The binder covers a surface of the BppU N-terminal domain-containing protein made up of a loop at the start of the chain and the strands beside it. This surface offers hydrophobic side chains to pack against, backbone groups for hydrogen bonding, and several charged residues.

Target sequence: MALKANITIDQGTTYSTSIDVTDDNGDPVDLTGYTGAAQLRKHYTSTNAHAFAVSIANAAGVVTLSMTANTTGNIVAGRYVYDCELTDPQGTVSRLIEGIVTVTPQVTR

The binder is a nanobody, with this starting sequence: QLQLVESGGGLVQAGGSMRLSCAASRNTIDDTMGWHRQAPGKQRELVAKILKHLTLYADSVKGRFTISRDNTKNTVYLQMNSLKVEDTAVYYCAALDQYSYDDYWGQGTQVTVSS

Predicted complex (target, then binder):
């Protein structure tokens, strides 16, 4: 079950967001051995995608999605769908976060 | 069908703390719950989201605000510490259905931070 969040990326700016994963005691979950992938696309079936960089702070239980200003500057302004998938050490794939991305147009270039 | 009622807002001095509550009319354990805010003349912006043990915060509130929930009371909380004048806004509770992106919104509660 994925966290659902709609986000805004200002075209041509550096973007970052983090998701905290905790256990029932409120302690960070150790994500050692996990990998992640995240993309945005105009439609679920579109072949053209823009990738987020996904980094994982294993012991802190934090997954960070980011894009450089160069990457966001190359995304046509508009509305997109996105998700982030995690793969555990056994190869089990789960979805961490999903939603709508709104890319706002830039003026300064 | 889902009703959300915010409470706990008011006037607070900068550097102070305040806790907002959002009571839901039904069990929301499987819904993504969250807080948004809207300052006068600005667009509504995300503050925090929670689903089970997953949390997400806007950069502007990280380390100062904490979202939590009590599933026995169908209530979501926003603990706001180290408040700044720029935190002044109407704060809205929101719910996202687990199978769709349909949003349910409360009526909002005003938070005013004075210097």

All structures and outcomes here are computed predictions, not experimental results. Numbering runs sequentially along each chain, without an antibody scheme.

At the start, binder Thr32 in CDR1 and Leu51 in CDR2 lie against the target's opening loop. Binder Leu54 rests on target Leu3, Ile19, Val21 and Leu96, while CDR3 gathers around target Lys4. Each mutant is made from the parent sequence, the best binder so far.

## Positions 51 and 54

Does changing leucine 51 to isoleucine and leucine 54 to tryptophan leave predicted binding better or worse? Far worse.

The mutant has no reliable placement on the target. Both CDR2 leucines pack against target Leu3 in the parent sequence, and a bulky tryptophan may crowd that patch, though isoleucine's different branching could also contribute.

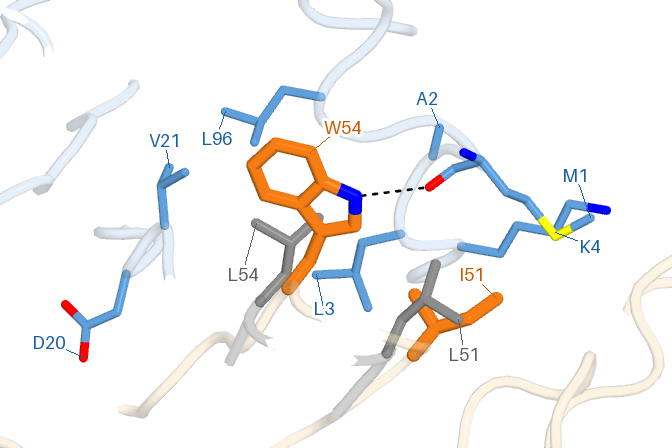
Leucine 51 to isoleucine and leucine 54 to tryptophan, with old side chains gray, new ones orange, and target residues including Met1, Leu3 and Val21 blue. Dashes in these pictures mark polar contacts in a single prediction; the text goes by what most predictions agree on, which may be fewer bonds.

## Positions 51 and 97

Suppose we change leucine 51 to tyrosine and aspartate 97 to glutamate. Is that an upgrade? Yes, a predicted upgrade, and both edits enter the parent sequence.

Tyr51 covers target Met1, Ala2 and Leu3 as leucine does, perhaps more fully with its broad ring. In CDR3, Glu97 just reaches target Lys4, where aspartate has no steady contact. Binder Lys49 gains target Leu3, while binder Asp30 loses Met1 and Tyr101 loses target Glu98 and Gly99. Neither edit can be credited alone.

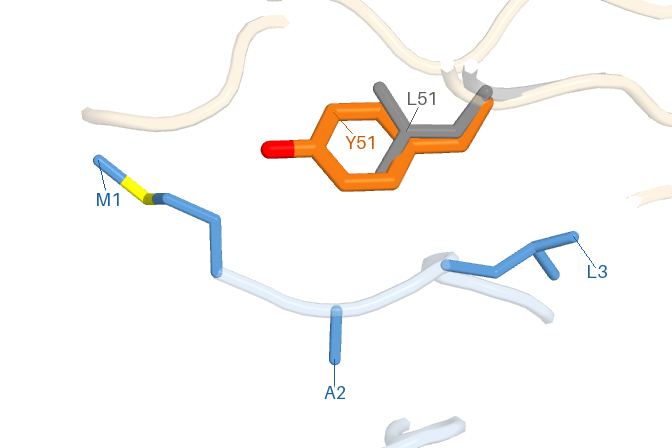
Leucine 51 to tyrosine beside target Met1, Ala2 and Leu3.

## Positions 54 and 98

Would one anticipate weaker binding from leucine 54 to histidine with glutamine 98 to valine? Yes, far weaker binding is predicted.

No dependable complex emerges. Polar histidine is plausibly a poor match for the hydrophobic cluster beneath binder Leu54, but the mutant also replaces Gln98, a CDR3 residue that now leans on target Met1.

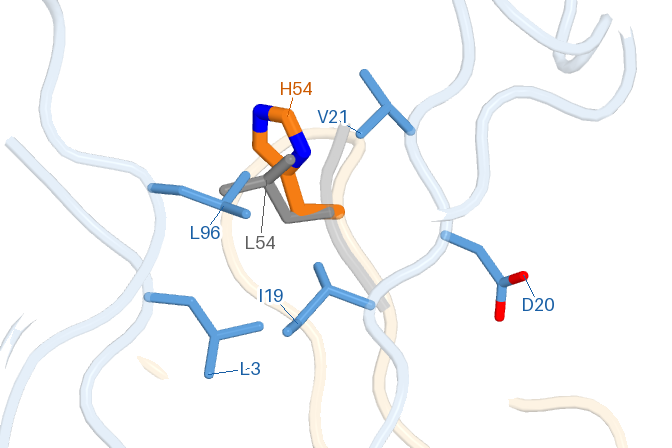
Leucine 54 to histidine, laid onto the parent's pose, near target Leu3, Ile19, Val21 and Leu96.

## Positions 55 and 101

In the model, do threonine 55 to asparagine and tyrosine 101 to methionine tighten or loosen the complex? They loosen it.

Binder residue 55 keeps its hydrogen bond to target Asp20, which runs backbone to backbone and needs no particular side chain. In CDR3, Tyr101 grazes target Lys4, whereas methionine finds no lasting contact. So small a difference does not clearly explain the decline.

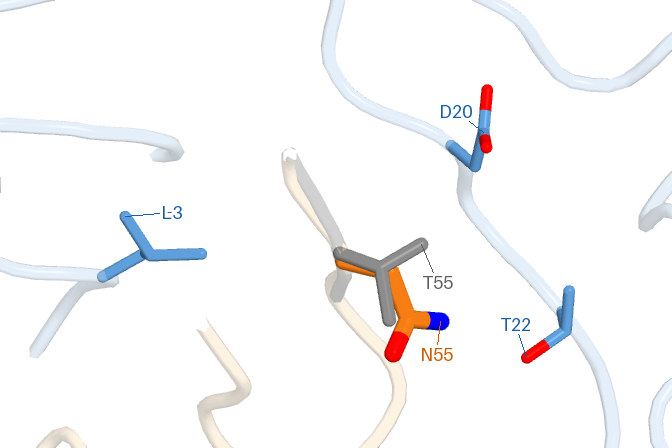
Threonine 55 to asparagine near target Leu3, Asp20 and Thr22.

## Positions 55 and 99

Briefly, what do threonine 55 to serine and tyrosine 99 to leucine do to predicted binding? They impair it.

The backbone bond to target Asp20 again survives. In CDR3, Tyr99 rests against target Met1, while leucine only brushes Lys4. That shift may matter, but its effect cannot be separated from the serine's.

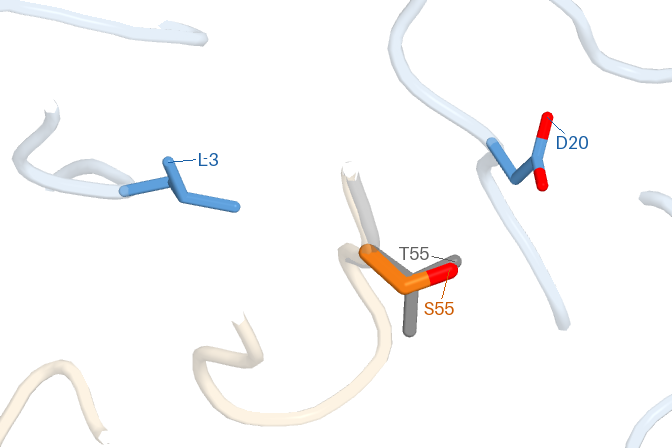
Threonine 55 to serine beside target Leu3 and Asp20.

## Positions 53 and 100

Is the interaction likely to be reinforced by histidine 53 to aspartate and serine 100 to glycine? No, it is predicted to be severely undermined.

Binder His53 hydrogen-bonds through its backbone to target Thr22, and Ser100 skims Lys4, but the mutant cannot be placed with confidence. Aspartate may be repelled by nearby target Asp23 and Asp24, and glycine may make CDR3 more flexible.

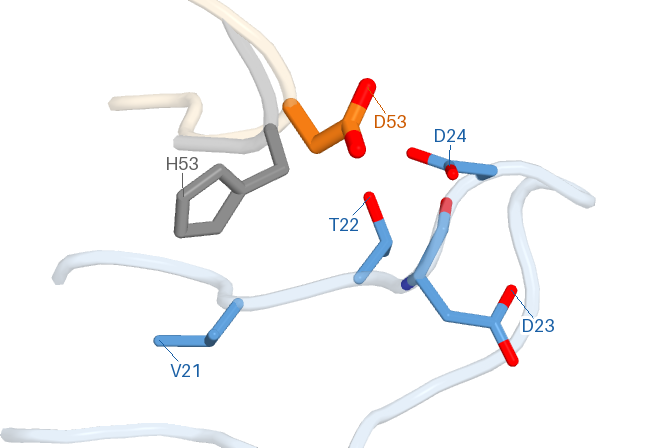
Histidine 53 to aspartate, laid onto the parent's pose, near target Thr22, Asp23 and Asp24.

## Positions 32 and 98

Is modelled binding better or worse after threonine 32 to tyrosine and glutamine 98 to tyrosine? Much worse.

Binder Thr32 nestles against target Leu3 and Lys4 and hydrogen-bonds to the Lys4 backbone, while binder Gln98 touches Met1. Large rings may not fit so close to this loop, and the mutant finds no convincing pose.

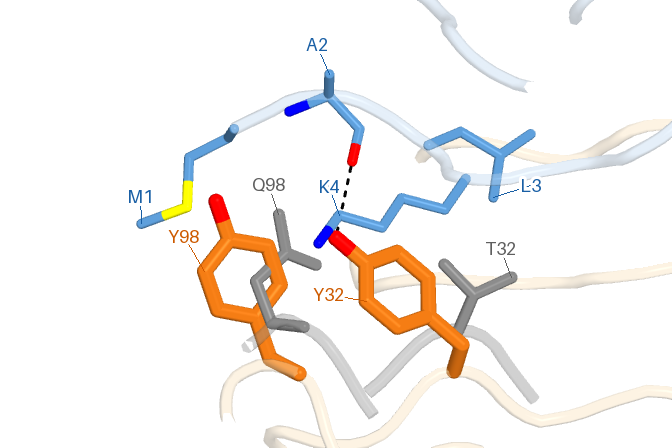
Threonine 32 to tyrosine and glutamine 98 to tyrosine along target Met1 through Lys4.

## Positions 32 and 51

Suppose we change threonine 32 to lysine and return tyrosine 51 to leucine. Is that an upgrade? No, a large predicted downgrade.

The binder's placement becomes uncertain. Leucine at 51 sits well enough in the starting design, so suspicion falls more on lysine, which removes threonine's hydroxyl and brings a long, positive side chain toward target Lys4.

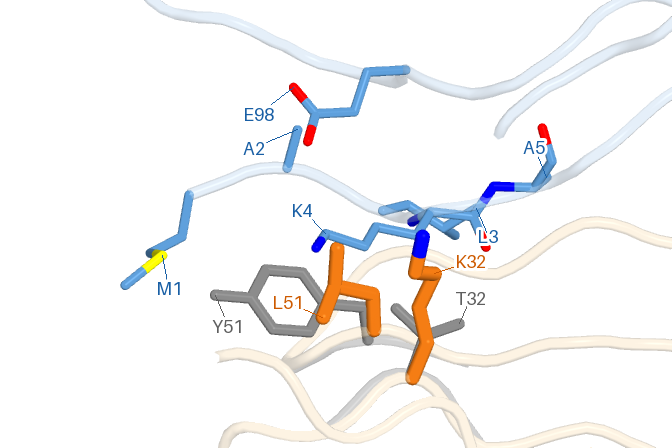
Threonine 32 to lysine and tyrosine 51 to leucine, laid onto the parent's pose, near target Met1 through Ala5 and Glu98.

## Positions 96 and 99

Would one anticipate weaker binding after changing the binder's leucine 96 to asparagine and tyrosine 99 to aspartate? No, better binding is predicted, and both edits join the parent sequence.

Asn96 packs against target Lys4 as leucine does, while Asp99 gives up tyrosine's contact with target Met1, so that contact is dispensable. The contacts do not explain the gain, although a more polar, more negative CDR3 might suit the neighbouring target lysine.

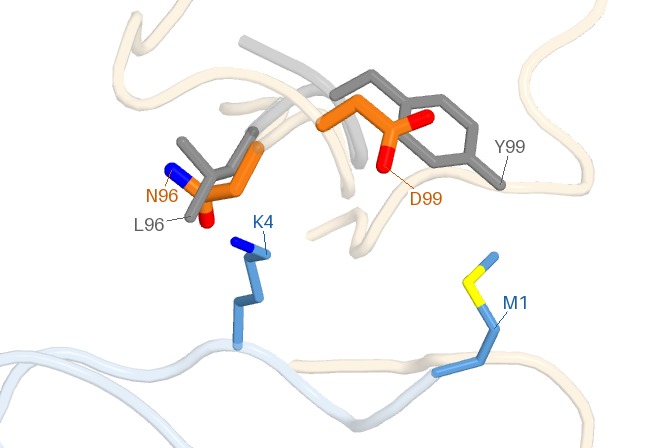
Leucine 96 to asparagine and tyrosine 99 to aspartate near target Met1 and Lys4.

## Positions 32 and 49

Do threonine 32 to aspartate and lysine 49 to valine tighten or loosen the modelled complex? They loosen it greatly.

In the parent sequence, both residues hydrogen-bond to the backbone of target Lys4, and binder Lys49 also lies against Leu3 and Ala5. Neither valine nor charged aspartate can donate a side-chain hydrogen bond, which may be why no reliable pose remains.

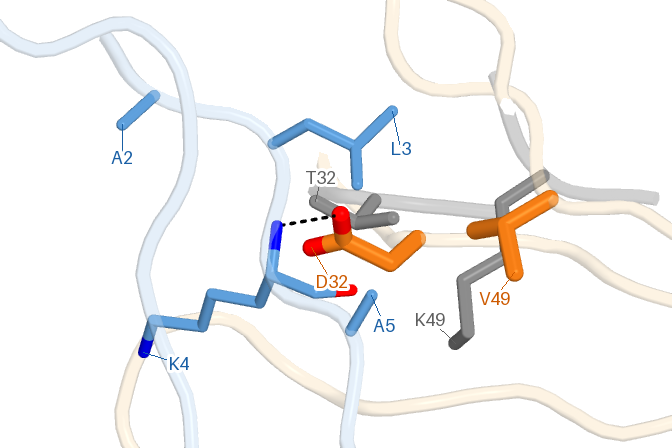
Threonine 32 to aspartate and lysine 49 to valine along target Ala2 through Ala5.

## Positions 51 and 55

In short, what do tyrosine 51 to tryptophan and threonine 55 to serine do to predicted binding? Next to nothing, and the parent sequence stays.

Trp51 covers the same stretch of target Met1, Ala2 and Leu3, and Ser55 keeps the backbone bond to target Asp20. Position 51 appears to have room for a larger ring, though the two edits could be offsetting each other.

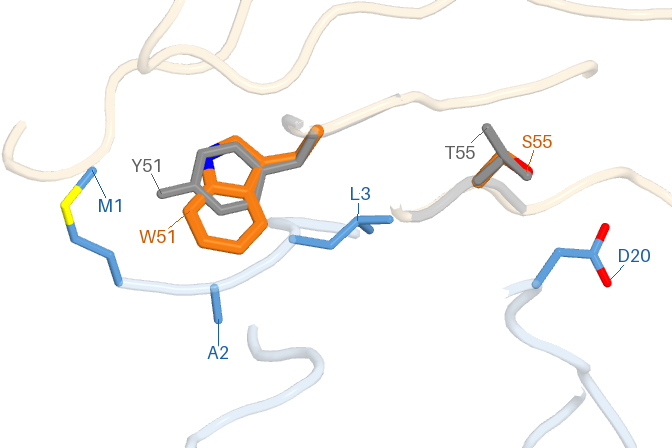
Tyrosine 51 to tryptophan and threonine 55 to serine near target Met1, Ala2, Leu3 and Asp20.

## Positions 55 and 57

Are threonine 55 to arginine and tyrosine 57 to arginine likely to reinforce the interaction? No, they are predicted to undermine it.

Arg55 adds a hydrogen bond to target Thr22, and Arg57 forms a salt bridge with target Asp20, which tyrosine only grazes. However, binder His53 loses its packing against target Thr22 and Asp24 and its hydrogen bond to Asp24. The new polar contacts may cost more next door than they bring.

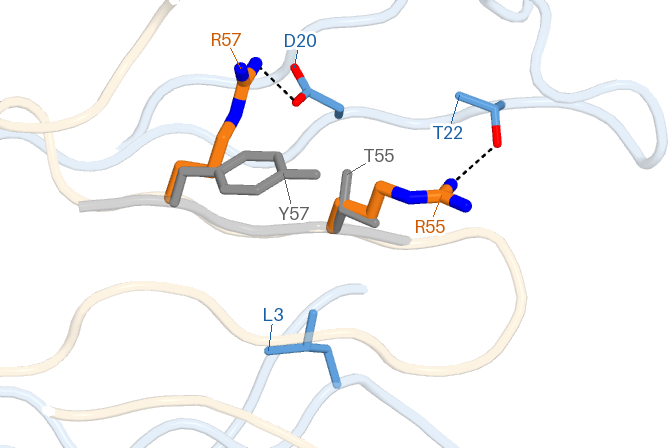
Threonine 55 to arginine and tyrosine 57 to arginine near target Asp20 and Thr22.

## Positions 30 and 54

Do aspartate 30 to phenylalanine and leucine 54 to tyrosine leave computed binding better or worse? Worse.

Phe30 in CDR1 loses aspartate's contact with target Met1. Tyr54 keeps target Leu3, Val21 and Leu96 but misses Ile19, suggesting that a flat ring fits this cluster less well. Binder Lys49 and Gln98 also lose contacts with target Ala5 and Ala2, respectively, and a new salt bridge from binder Asp31 to target Lys4 evidently does not compensate.

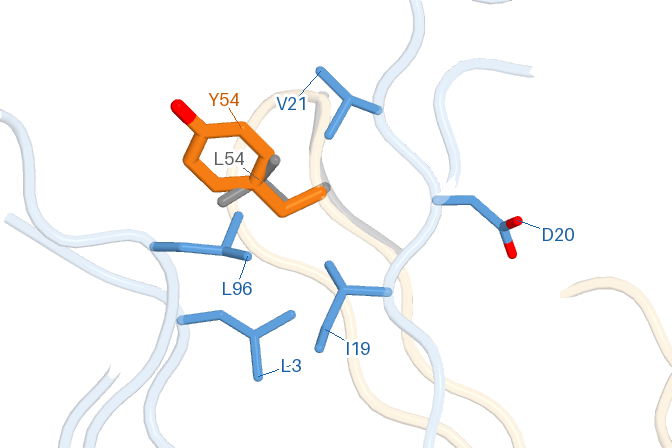
Leucine 54 to tyrosine among target Leu3, Ile19, Val21 and Leu96.

## Positions 32 and 51 again

Suppose the edits are threonine 32 to phenylalanine and tyrosine 51 to isoleucine. Is that an upgrade? No, the model shows a steep downgrade.

There is no trustworthy pose to inspect. Phenylalanine is bulky and cannot make threonine's hydrogen bond to the target Lys4 backbone, while isoleucine removes the ring lying over target Met1 through Leu3. Either could contribute.

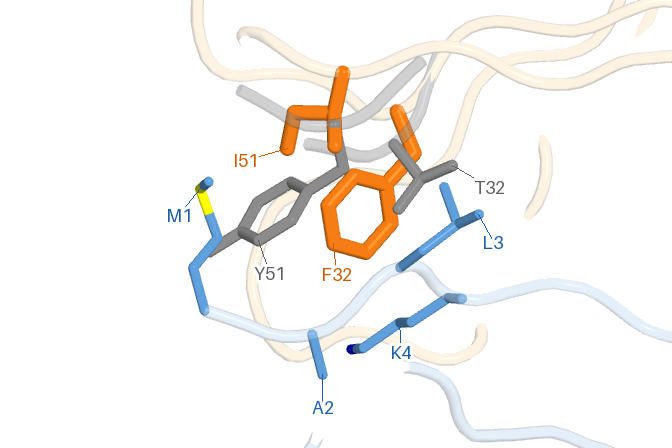
Threonine 32 to phenylalanine and tyrosine 51 to isoleucine along target Met1 through Lys4.

## Positions 51 and 103

Should one expect weaker binding from tyrosine 51 to aspartate with aspartate 103 to arginine? Yes, much weaker binding is expected.

The mutant settles into no clear position. A short, charged side chain at 51 probably covers target Met1, Ala2 and Leu3 poorly. Binder Asp103 has no steady target contact here, though reversing its charge could affect CDR3 indirectly.

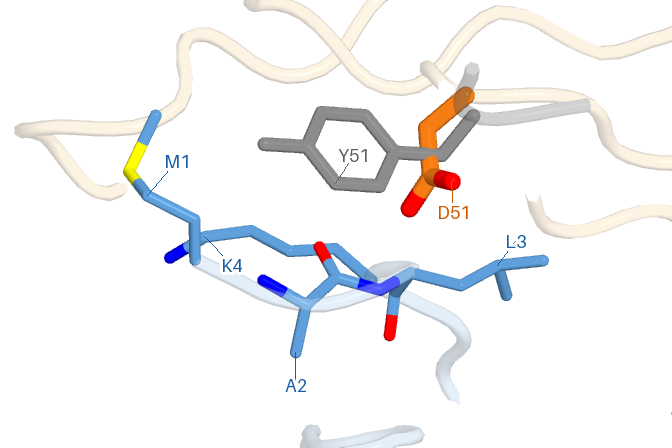
Tyrosine 51 to aspartate, laid onto the parent's pose, beside target Met1 through Lys4.

## Positions 32 and 55

In the model, do threonine 32 to serine and threonine 55 to asparagine tighten or loosen the complex? They tighten it, and both pass into the parent sequence.

Ser32 preserves the packing and hydrogen bond at target Lys4, and Asn55 keeps the backbone bond to target Asp20. The gains lie further along CDR2: binder Leu56 reaches target Ile19, and the backbone of binder Tyr57 bonds to Thr17 and Ser18. Binder Lys49 loses target Ala5, and Gln98 its bond to target Ala2.

CDR2 seems to pair with more of the target strand. Since Asn55 also appears in an earlier mutant that fares worse, any benefit from it may depend on the accompanying edit.

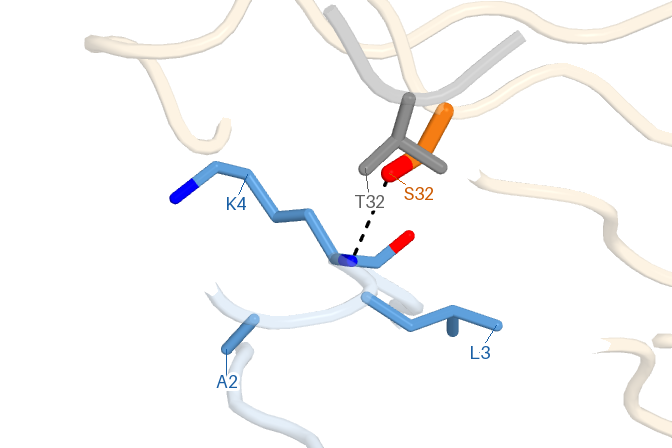
Threonine 32 to serine beside target Ala2, Leu3 and Lys4.

## Positions 54 and 57

Briefly, how do leucine 54 to isoleucine and tyrosine 57 to isoleucine affect predicted binding? They impair it.

Ile54 retains target Leu3 and Leu96 but loses Ile19 and Val21, so shape seems to matter even at equal size. Ile57 merely brushes target Thr17 and Ser18, without the hydrogen bonds, and binder Leu56 slips off Leu3.

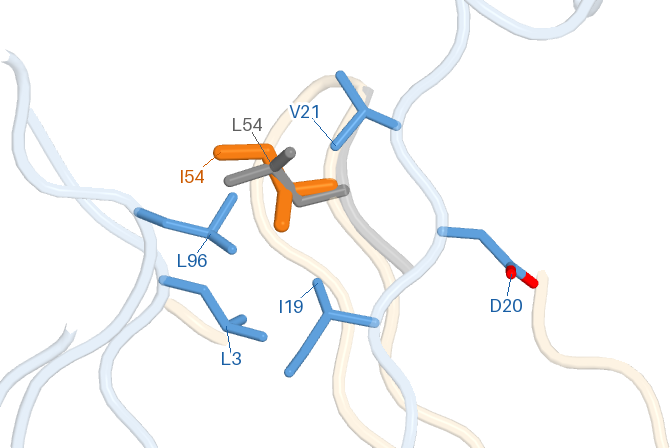
Leucine 54 to isoleucine among target Leu3, Ile19, Val21 and Leu96.

## Positions 56 and 101

Is the interaction likely to be reinforced by leucine 56 to tryptophan and tyrosine 101 to methionine? No, it is predicted to be badly undermined.

Trp56 keeps target Leu3, trades Ile19 for Ile7 and hydrogen-bonds to Thr17, and binder Leu46 gains Ala5. But binder Tyr57 loses its bonds to the strand, and Ser32 its packing against target Lys4. Binder Tyr101 by now lies against target Lys4, Glu98, Gly99 and Ile100 and bonds through its backbone to Asn6; methionine holds none of these. Both edits plausibly do harm.

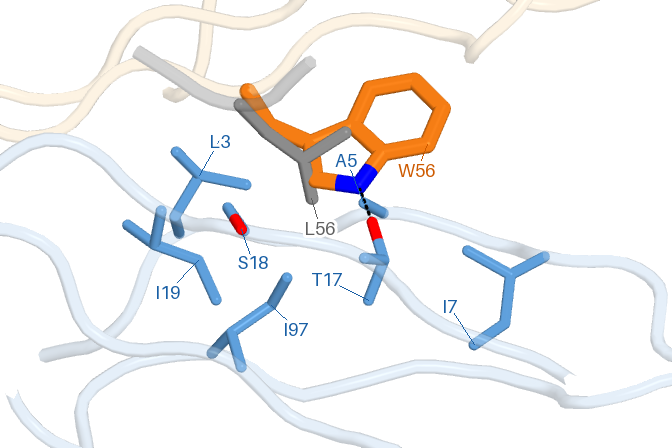
Leucine 56 to tryptophan near target Leu3, Ile7, Thr17 and Ile19.

## Positions 54 and 56

Do leucine 54 to phenylalanine and leucine 56 to isoleucine make predicted binding better or worse? Far worse.

Both binder leucines touch target Leu3 and Ile19, and without them the model offers no firm placement. The replacements are hydrophobic too, which again suggests that this patch selects for shape.

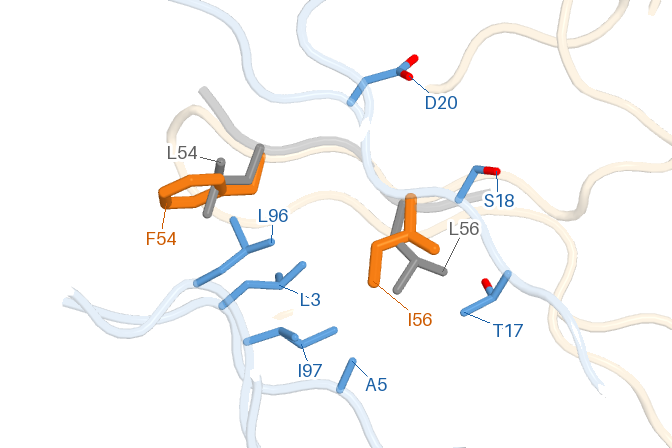
Leucine 54 to phenylalanine and leucine 56 to isoleucine near target Leu3, Thr17, Leu96 and Ile97.

## What this target wants

The best design is the mutant made by threonine 32 to serine and threonine 55 to asparagine, which also inherits Tyr51, Asn96, Glu97 and Asp99. It is predicted to bind far better than the start, with a confidently modelled interface.

Its sequence: QLQLVESGGGLVQAGGSMRLSCAASRNTIDDSMGWHRQAPGKQRELVAKIYKHLNLYADSVKGRFTISRDNTKNTVYLQMNSLKVEDTAVYYCAANEQDSYDDYWGQGTQVTVSS

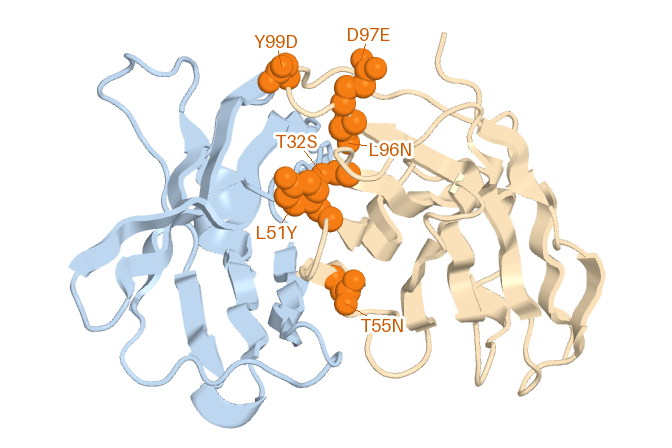
The final complex, with the target pale blue, the binder pale orange, and side chains that differ from the start as orange spheres.

The predictions favor a CDR2 that pairs with the target strand, using the backbone of binder positions 53, 55 and 57 to bond with target Thr22, Asp20 and Ser18. Between them, they favor leucines at 54 and 56 against the hydrophobic patch around target Leu3 and Ile19. The binder's framework adds support, including a salt bridge from Lys62 to target Asp20.

Along the target's opening loop, they favor a small hydroxyl side chain at binder position 32, lysine at 49 and an aromatic ring at 51. In CDR3, polar residues at 96 through 99 suit the surroundings of target Lys4, with tyrosine retained at 101.

Because the edits come in pairs, each warning is an inference. The predictions argue against bulk or charge at binder position 32, aspartate at 51 or 53, arginines at 55 and 57 together, and rings or isoleucine in place of the leucines at 54 and 56.